# A nanobody on a tRNA methylthiotransferase domain, swap by swap

What stood out at this site was a glutamate on a strand, directly after a lysine in the sequence, so that opposite charges sat side by side. It belonged to the N-terminal domain of a probable threonylcarbamoyladenosine tRNA methylthiotransferase from Methanocaldococcus jannaschii. The binder was a nanobody, a single antibody domain that reaches its target mainly through three loops, CDR1 to CDR3.

Structures and outcomes alike were computed, not measured: a structure prediction model modelled each complex, and its view of the interface decided how each swap was judged. Whether any of these designs really binds is unknown.

The target domain: MRVYVEGYGCVLNTADTEIIKNSLKKHGFEVVNNLEEADIAIINTCVVRLETENRMIYRINELKNLGKEVVVAGCLPKALKNKVKGFLHIYPREAHKAGEILKNYVE

The starting nanobody: DVQLQESGGGLVQAGGSLRLSCAASGSTVRFYVRGWWRQAPGKEREFVARILSENVILLADSVKGRFTISIDSAENTLALQMNRLKPEDTAVYYCFARSDGSYWGQGTQVTVSS

Predicted starting complex, target first:
Amino acid sequence: MRVYVEGYGCVLNTADTEIIKNSLKKHGFEVVNNLEEADIAIINTCVVRLETENRMIYRINELKNLGKEVVVAGCLPKALKNKVKGFLHIYPREAHKAGEILKNYVE
Amino acid sequence: DVQLQESGGGLVQAGGSLRLSCAASGSTVRFYVRGWWRQAPGKEREFVARILSENVILLADSVKGRFTISIDSAENTLALQMNRLKPEDTAVYYCFARSDGSYWGQGTQVTVSS
Repeated sequence: MRVYVEGYGCVLNTADTEIIKNSLKKHGFEVVNNLEEADIAIINTCVVRLETENRMIYRINELKNLGKEVVVAGCLPKALKNKVKGFLHIYPREAHKAGEILKNYVE
Repeated sequence: DVQLQESGGGLVQAGGSLRLSCAASGSTVRFYVRGWWRQAPGKEREFVARILSENVILLADSVKGRFTISIDSAENTLALQMNRLKPEDTAVYYCFARSDGSYWGQGTQVTVSS
């Protein structure tokens, strides 16, 4: 099963993106660099600005219209949590467990 | 190689129902993703429904509550139950599956008359 991982924001978010990718590979997921080949899209975010939240919501809707299973990762303010509560969430402290969490979710 | 064949298309009155099926022939490779896309005349192909597992399903907003996607594991066939059909649902419906490669069916015409 092919996973595309997209990161937003700060340097710490970039590091968490690599931790997520490595965990996915350990659990038999293929990490792809081409969204069109992906079955699942993980949006890894560290939202510190309102404009970034709006871009993230817009992106999630784009991915759904392409038939991708959207998974949210990273930290979220309370207001954004309500907007994405229907999606699987991988919290920052769980980045190293991303592969295990996703495997259990798609089974 | 894998071939996908759609069936169950046709002409139906608005408010009616159709059930599309998609059978795979050739290799018995496990599919990780199966779904349905459609293309109306003069429009781009659009997403309808996709299933990763029995519990991980996505439907397009335009068909939620009316369409149901499922897999018959005994026959390894993908199905799309389409209820309360509208003229806007008129399109060629394509079966899609992914394993090591991506596969598309030839399409089946669905026409909903008013």

Residues were numbered straight along each chain, not by an antibody scheme. The glutamate was the target's E69, and in the starting model the binder's R50, in CDR2, formed a salt bridge with it. A second salt bridge joined the binder's R98, in CDR3, to the target's D39. Between and around them, L52, V56 and L58 of CDR2 supplied greasy contacts. Each trial below was compared with the working design of its moment.

**Trial 1.** This was L58W, a swap in CDR2. With it, the predicted complex was much less stable, and the working design stayed as it was. L58 had rested against the target's K64 and G67. The model could not place the tryptophan variant with confidence, so its new contacts can't be read. One inference is that a large aromatic ring was too bulky for a spot that leucine filled comfortably.

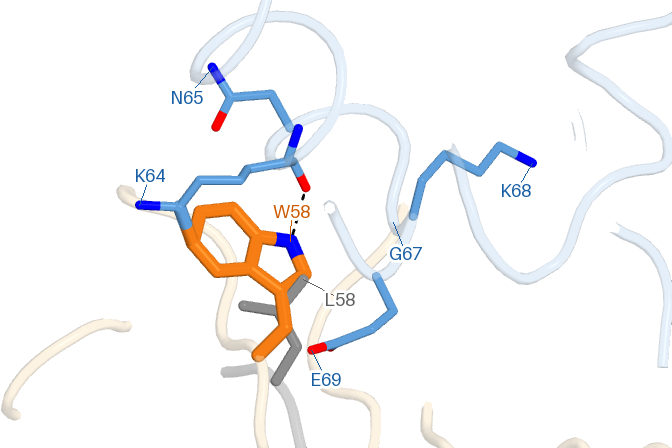
Close-up of L58W, with the old side chain in gray, the new one in orange and the target's K64, N65, G67, K68 and E69 in blue. Each close-up shows one of several predicted models, with close polar atoms joined by dashes; the description keeps to bonds found in a majority of the models.

**Trial 2.** This was S102D, a swap in CDR3. It was entered as neutral for predicted binding, and the working design was kept. S102 had only grazed the target's R2, and D102 made no lasting contact at all. Elsewhere R50 now lay against G67 and R98 hydrogen-bonded to the backbone of A38, while Y32 let go of M1. The likely reason for the flat result is that this position sat at the margin of the interface.

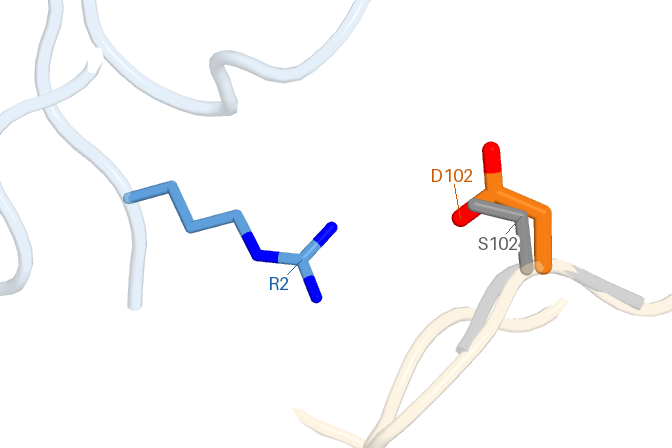
Close-up of S102D, with the target's R2 drawn.

**Trial 3.** This was R50P, a swap in CDR2. Introduced into the binder, it gave a predicted affinity that was badly compromised, so the working design did not change. R50 had done three jobs: a salt bridge with the target's E69, packing against that same residue, and a hydrogen bond to the backbone of G67. Proline's side chain has no charge and cannot hydrogen-bond, so it could replace neither polar link. The model found no trustworthy placement for the variant, and loss of the positive charge is the plainest inference.

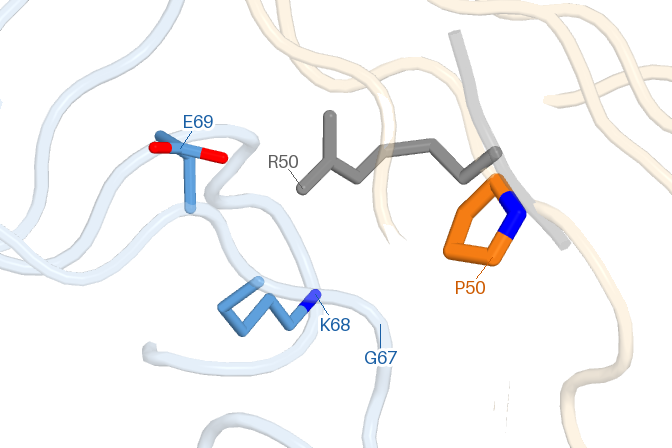
Close-up of R50P, laid onto the earlier design's pose, with the target's G67, K68 and E69 drawn.

**Trial 4.** This was Y32W, a swap in CDR1. The predicted affinity was flagged as down, and the swap was not carried forward. Y32 had packed on the target's M1, and W32 did the same. D61 of the binder even picked up a salt bridge with the target's K64, while R98 stopped packing on R2. The contacts don't explain the drop. They show only that keeping an aromatic ring on M1 was not enough to keep the prediction level.

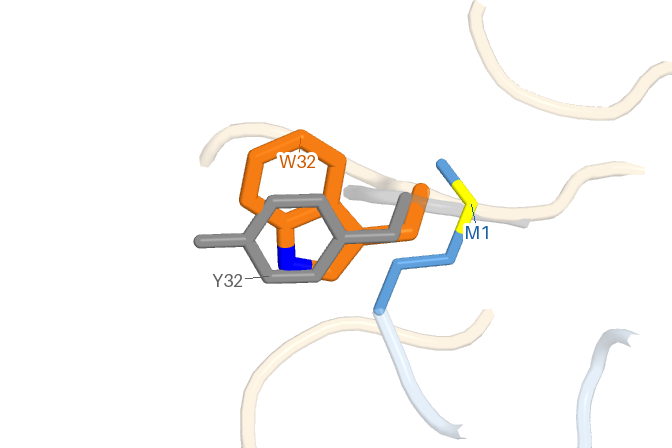
Close-up of Y32W, with the target's M1 drawn.

**Trial 5.** This was D100E, a swap in CDR3. With it in place, the binder plausibly bound the target just as well, by the model's estimate, and the working design was retained. D100 had met the target's R2 through a hydrogen bond made by its own backbone, and E100 kept that bond. The swap preserved the negative charge and added a little length. Since the contact came from the backbone, it is reasonable to infer that the side chain's exact length mattered little.

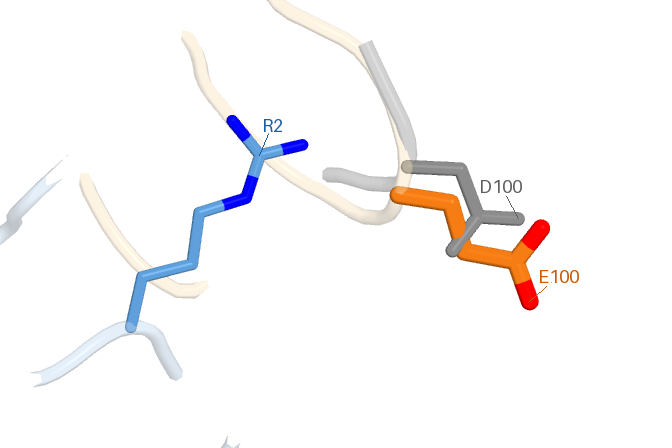
Close-up of D100E, with the target's R2 drawn.

**Trial 6.** This was R98H, a swap in CDR3. Following it, the predicted complex was much less stable, and the working design stood. R98 had formed a salt bridge with the target's D39 and packed on both D39 and R2, even though it sat near two like charges, R2 and K68. The histidine variant had no reliable placement. Histidine is shorter than arginine and mostly uncharged at neutral pH, so a weakened pairing with D39 is the likely cause.

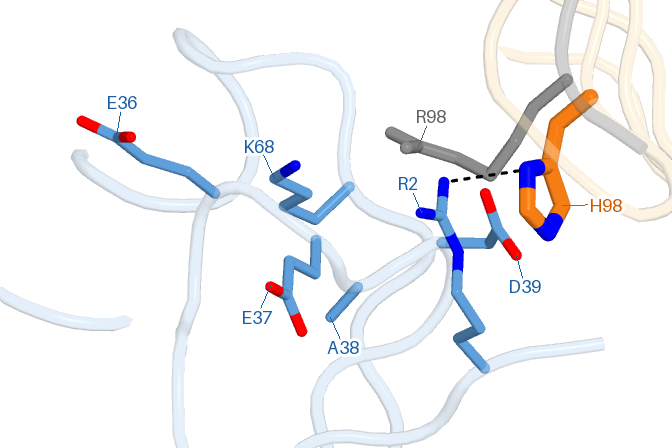
Close-up of R98H, with the target's R2, E36, E37, A38, D39 and K68 drawn.

**Trial 7.** This was L58S, a swap at the CDR2 position already seen in trial 1. It was logged as neutral for predicted binding, and the working design was left alone. Leucine's packing on the target's K64 and G67 disappeared, and S58 merely brushed E69. The binder's D61 gained a salt bridge with K64, which may have offset some of the loss. Set beside L58W, the result suggests that this spot accepted a small side chain more readily than a bulky ring.

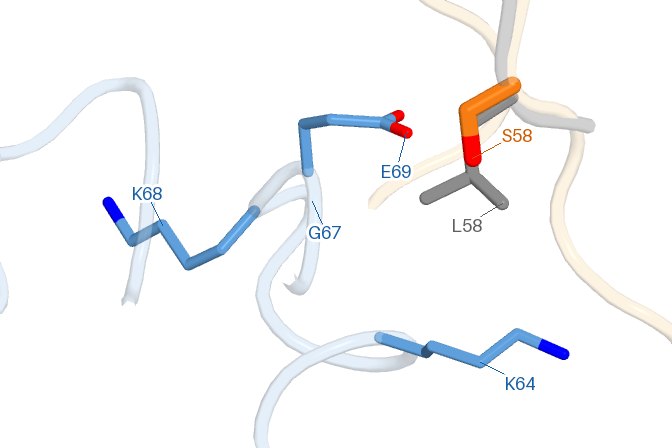
Close-up of L58S, with the target's K64, G67, K68 and E69 drawn.

**Trial 8.** This was R50L, a swap in CDR2. It gave a predicted affinity that was severely compromised, and the working design was unchanged. Again the salt bridge with the target's E69 and the hydrogen bond to G67's backbone were at stake, and again the model settled on no dependable placement. Leucine is a fair-sized side chain, but it is greasy and uncharged. Together with R50P, this points to arginine's charge, more than mere bulk, as what the position supplied.

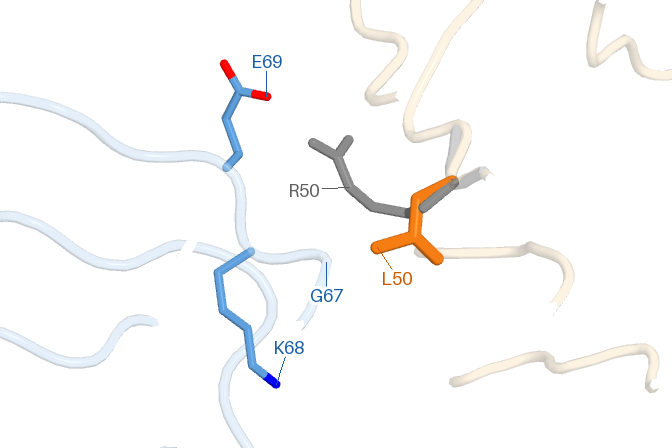
Close-up of R50L, laid onto the earlier design's pose, with the target's G67, K68 and E69 drawn.

**Trial 9.** This was L52F, a swap in CDR2. The predicted affinity was flagged as far down, and the swap was dropped. On paper the contacts had grown: L52 had packed on the target's I40 and E69, while F52 touched those two plus M1 and V106. R98 lost its packing on R2. More contact clearly did not mean a better prediction here. A tentative inference is that the larger ring fitted poorly, though the contact record alone doesn't prove it.

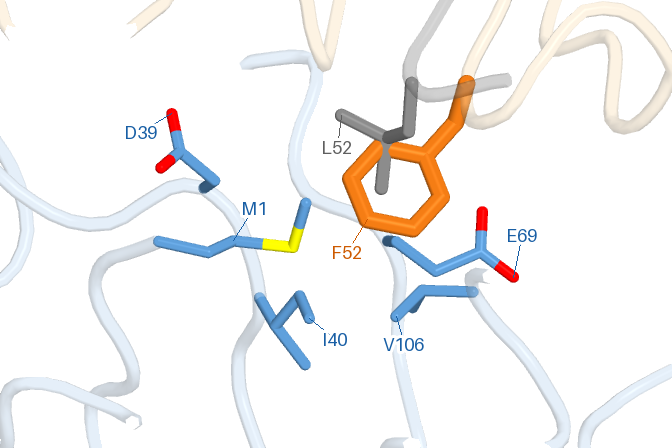
Close-up of L52F, with the target's M1, D39, I40, E69 and V106 drawn.

**Trial 10.** This was N55R, a swap in CDR2. With it in place, the binder plausibly bound the target better, according to the model, and it became the working design. N55 had barely met the target's E107. R55 packed on that residue and hydrogen-bonded to its backbone. In exchange, S53 lost its hydrogen bond to V106's backbone and R98 its packing on R2. A long, positive side chain near an acidic residue is a sensible match, although the model showed no salt bridge between them.

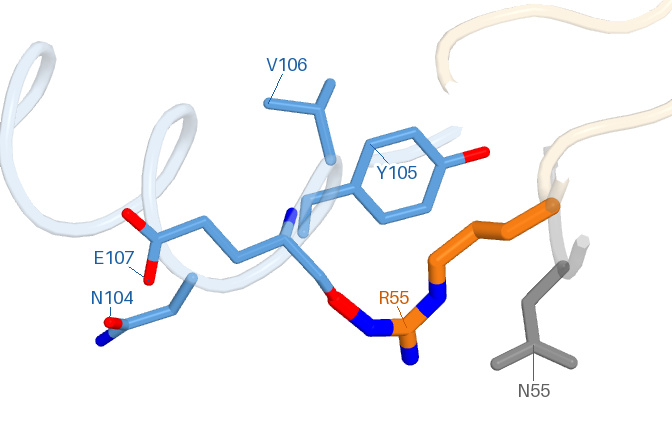
Close-up of N55R, with the target's N104, Y105, V106 and E107 drawn.

**Trial 11.** This was S53I, a swap in CDR2, now made with R55 present. Following it, the predicted complex was less stable, and the working design with R55 was kept. S53 had only skimmed the target's M1 and V106, whereas I53 packed firmly on both. Around it, R55 exchanged its contacts with E107 for a hydrogen bond to Y105's backbone, V56 left E69, and R50 gained packing on G67. These mixed changes don't pin down a cause, but added greasy contact evidently did not suffice.

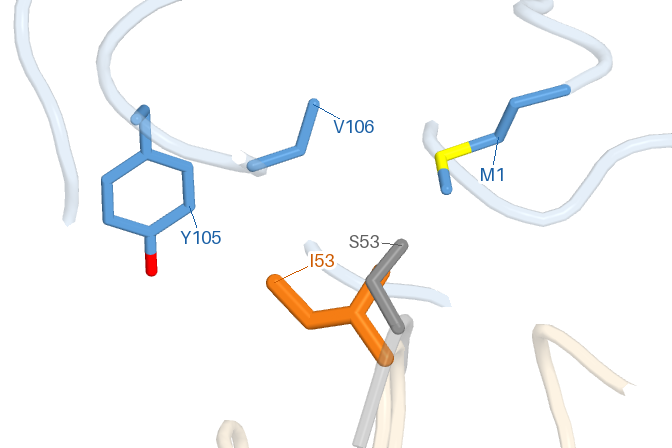
Close-up of S53I, with the target's M1, Y105 and V106 drawn.

**Trial 12.** This was R98Y, a swap in CDR3. It was entered as strongly destabilizing for predicted binding, and the working design remained. In that design R98 held its salt bridge with the target's D39 and also hydrogen-bonded to the backbone of E36. Tyrosine offers size, an aromatic ring and a hydroxyl, but no positive charge, and the variant could not be placed with confidence. As with R98H, losing the charge opposite D39 is the simplest inference.

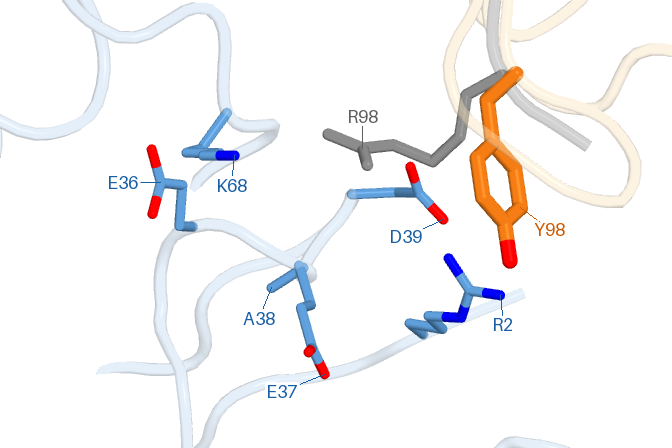
Close-up of R98Y, laid onto the earlier design's pose, with the target's R2, E36, E37, A38, D39 and K68 drawn.

**Trial 13.** This was L58F, a swap in CDR2. Introduced into the binder, it gave a predicted affinity that was heavily compromised, so nothing was carried forward. L58 still packed on the target's K64 and G67 in the working design, and the model had no firm placement for the phenylalanine variant. Tryptophan had fared the same way, while serine had been tolerated. The shared feature of the two failures was a bulky aromatic ring, which the site probably could not accommodate.

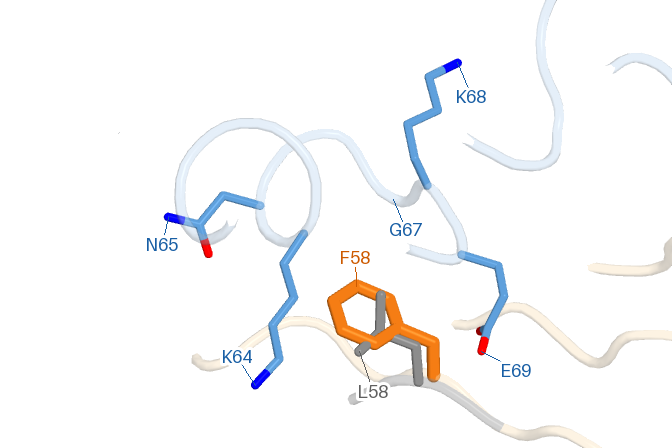
Close-up of L58F, with the target's K64, N65, G67, K68 and E69 drawn.

**Trial 14.** This was L52V, a swap in CDR2. The predicted affinity was flagged as down by a wide margin, and the working design held. L52 was by then packing on the target's M1, I40 and E69. Valine is just as greasy but smaller, and its variant had no confident placement. With L52F also far worse, the inference is that this position was sensitive to size in both directions, and that leucine suited it best of the three.

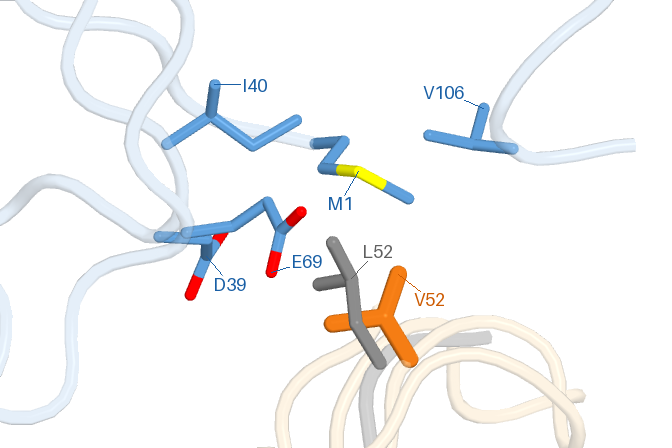
Close-up of L52V, with the target's M1, D39, I40, E69 and V106 drawn.

**Trial 15.** This was S53M, a swap in CDR2. With it in place, the binder plausibly bound the target about the same, as modelled, and the working design was not replaced. M53 packed on the target's M1 and V106, where S53 had only brushed them. I53 had touched the same pair and ranked worse, so these two contacts can't account for the difference. Methionine's more flexible chain may have settled in more easily, but that is a guess.

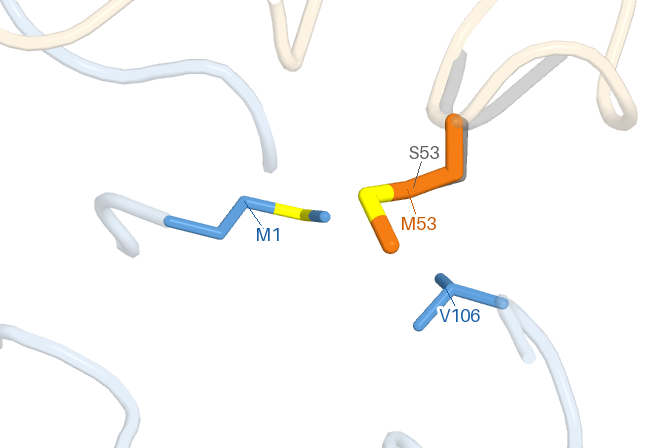
Close-up of S53M, with the target's M1 and V106 drawn.

**Trial 16.** This was R98N, a swap in CDR3. Following it, the predicted complex was much less stable, and the working design was kept. Asparagine is polar and can hydrogen-bond, but it is short and neutral, so it could not renew the salt bridge with the target's D39. The variant's placement was again unreliable. Histidine, tyrosine and asparagine differ widely in shape, yet all lacked arginine's full charge, which makes charge the likeliest common thread.

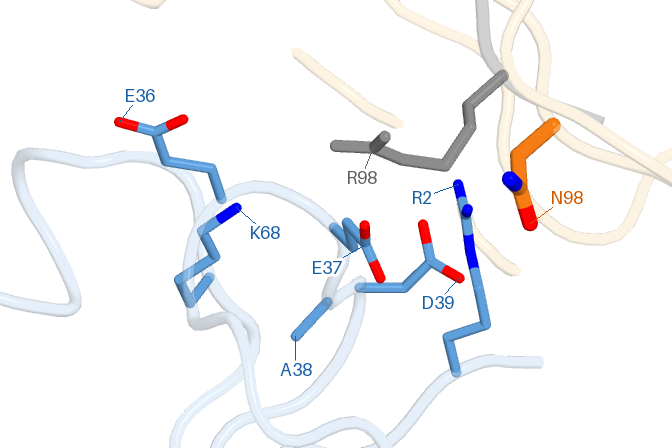
Close-up of R98N, with the target's R2, E36, E37, A38, D39 and K68 drawn.

**Trial 17.** This was V56I, a swap in CDR2. It was entered as stabilizing for predicted binding, and it joined N55R in the working design. V56 had packed on the target's E69 and Y105; I56 packed on Y105 and V106 instead. S53 regained its hydrogen bond to V106's backbone, and R55 moved from E107 to the backbone of Y105. Isoleucine is slightly larger and greasier than valine, so a better fit against V106 is a fair inference, though the neighboring shifts may have contributed.

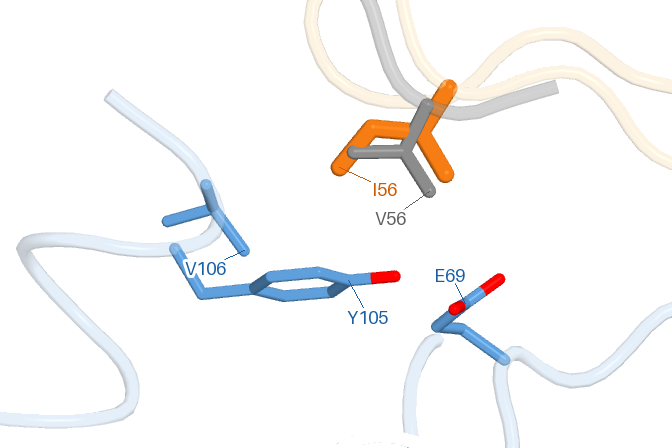
Close-up of V56I, with the target's E69, Y105 and V106 drawn.

That left the starting nanobody with two swaps, N55R and V56I, as the best design overall, predicted to bind better than the start.

The final nanobody: DVQLQESGGGLVQAGGSLRLSCAASGSTVRFYVRGWWRQAPGKEREFVARILSERIILLADSVKGRFTISIDSAENTLALQMNRLKPEDTAVYYCFARSDGSYWGQGTQVTVSS

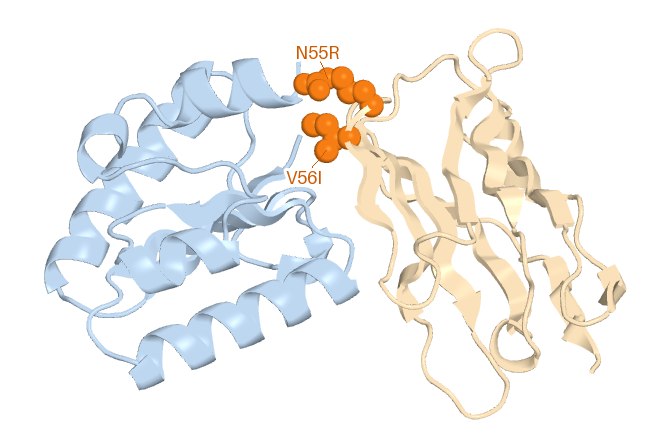
The whole final complex, with the target in pale blue, the binder in pale orange and the side chains that differ from the start shown as orange spheres.

What did this target want from a binder? The predictions favored two arginines above all: R50 facing the target's E69, and R98 facing D39. Every uncharged or weakly charged replacement tried at either position ranked far worse, so an acidic partner on the target is best met with a full positive charge.

Between them, the predictions favored a greasy side chain of just the right size at position 52, where leucine outranked both valine and phenylalanine. Position 58 tolerated leucine or serine but not a large aromatic ring. At position 32, tyrosine was favored over tryptophan, for reasons the contacts leave open.

Along the target's Y105 to E107 stretch, the predictions favored a long, positive side chain at 55 and isoleucine at 56, though the gain from isoleucine was seen only with R55 already present. Position 53 did well with serine or methionine and less well with isoleucine. Positions 100 and 102 had little say in the swaps tried. The thing to avoid is counting contacts as if each were a gain: L52F and S53I both added packing, and both were predicted to bind worse.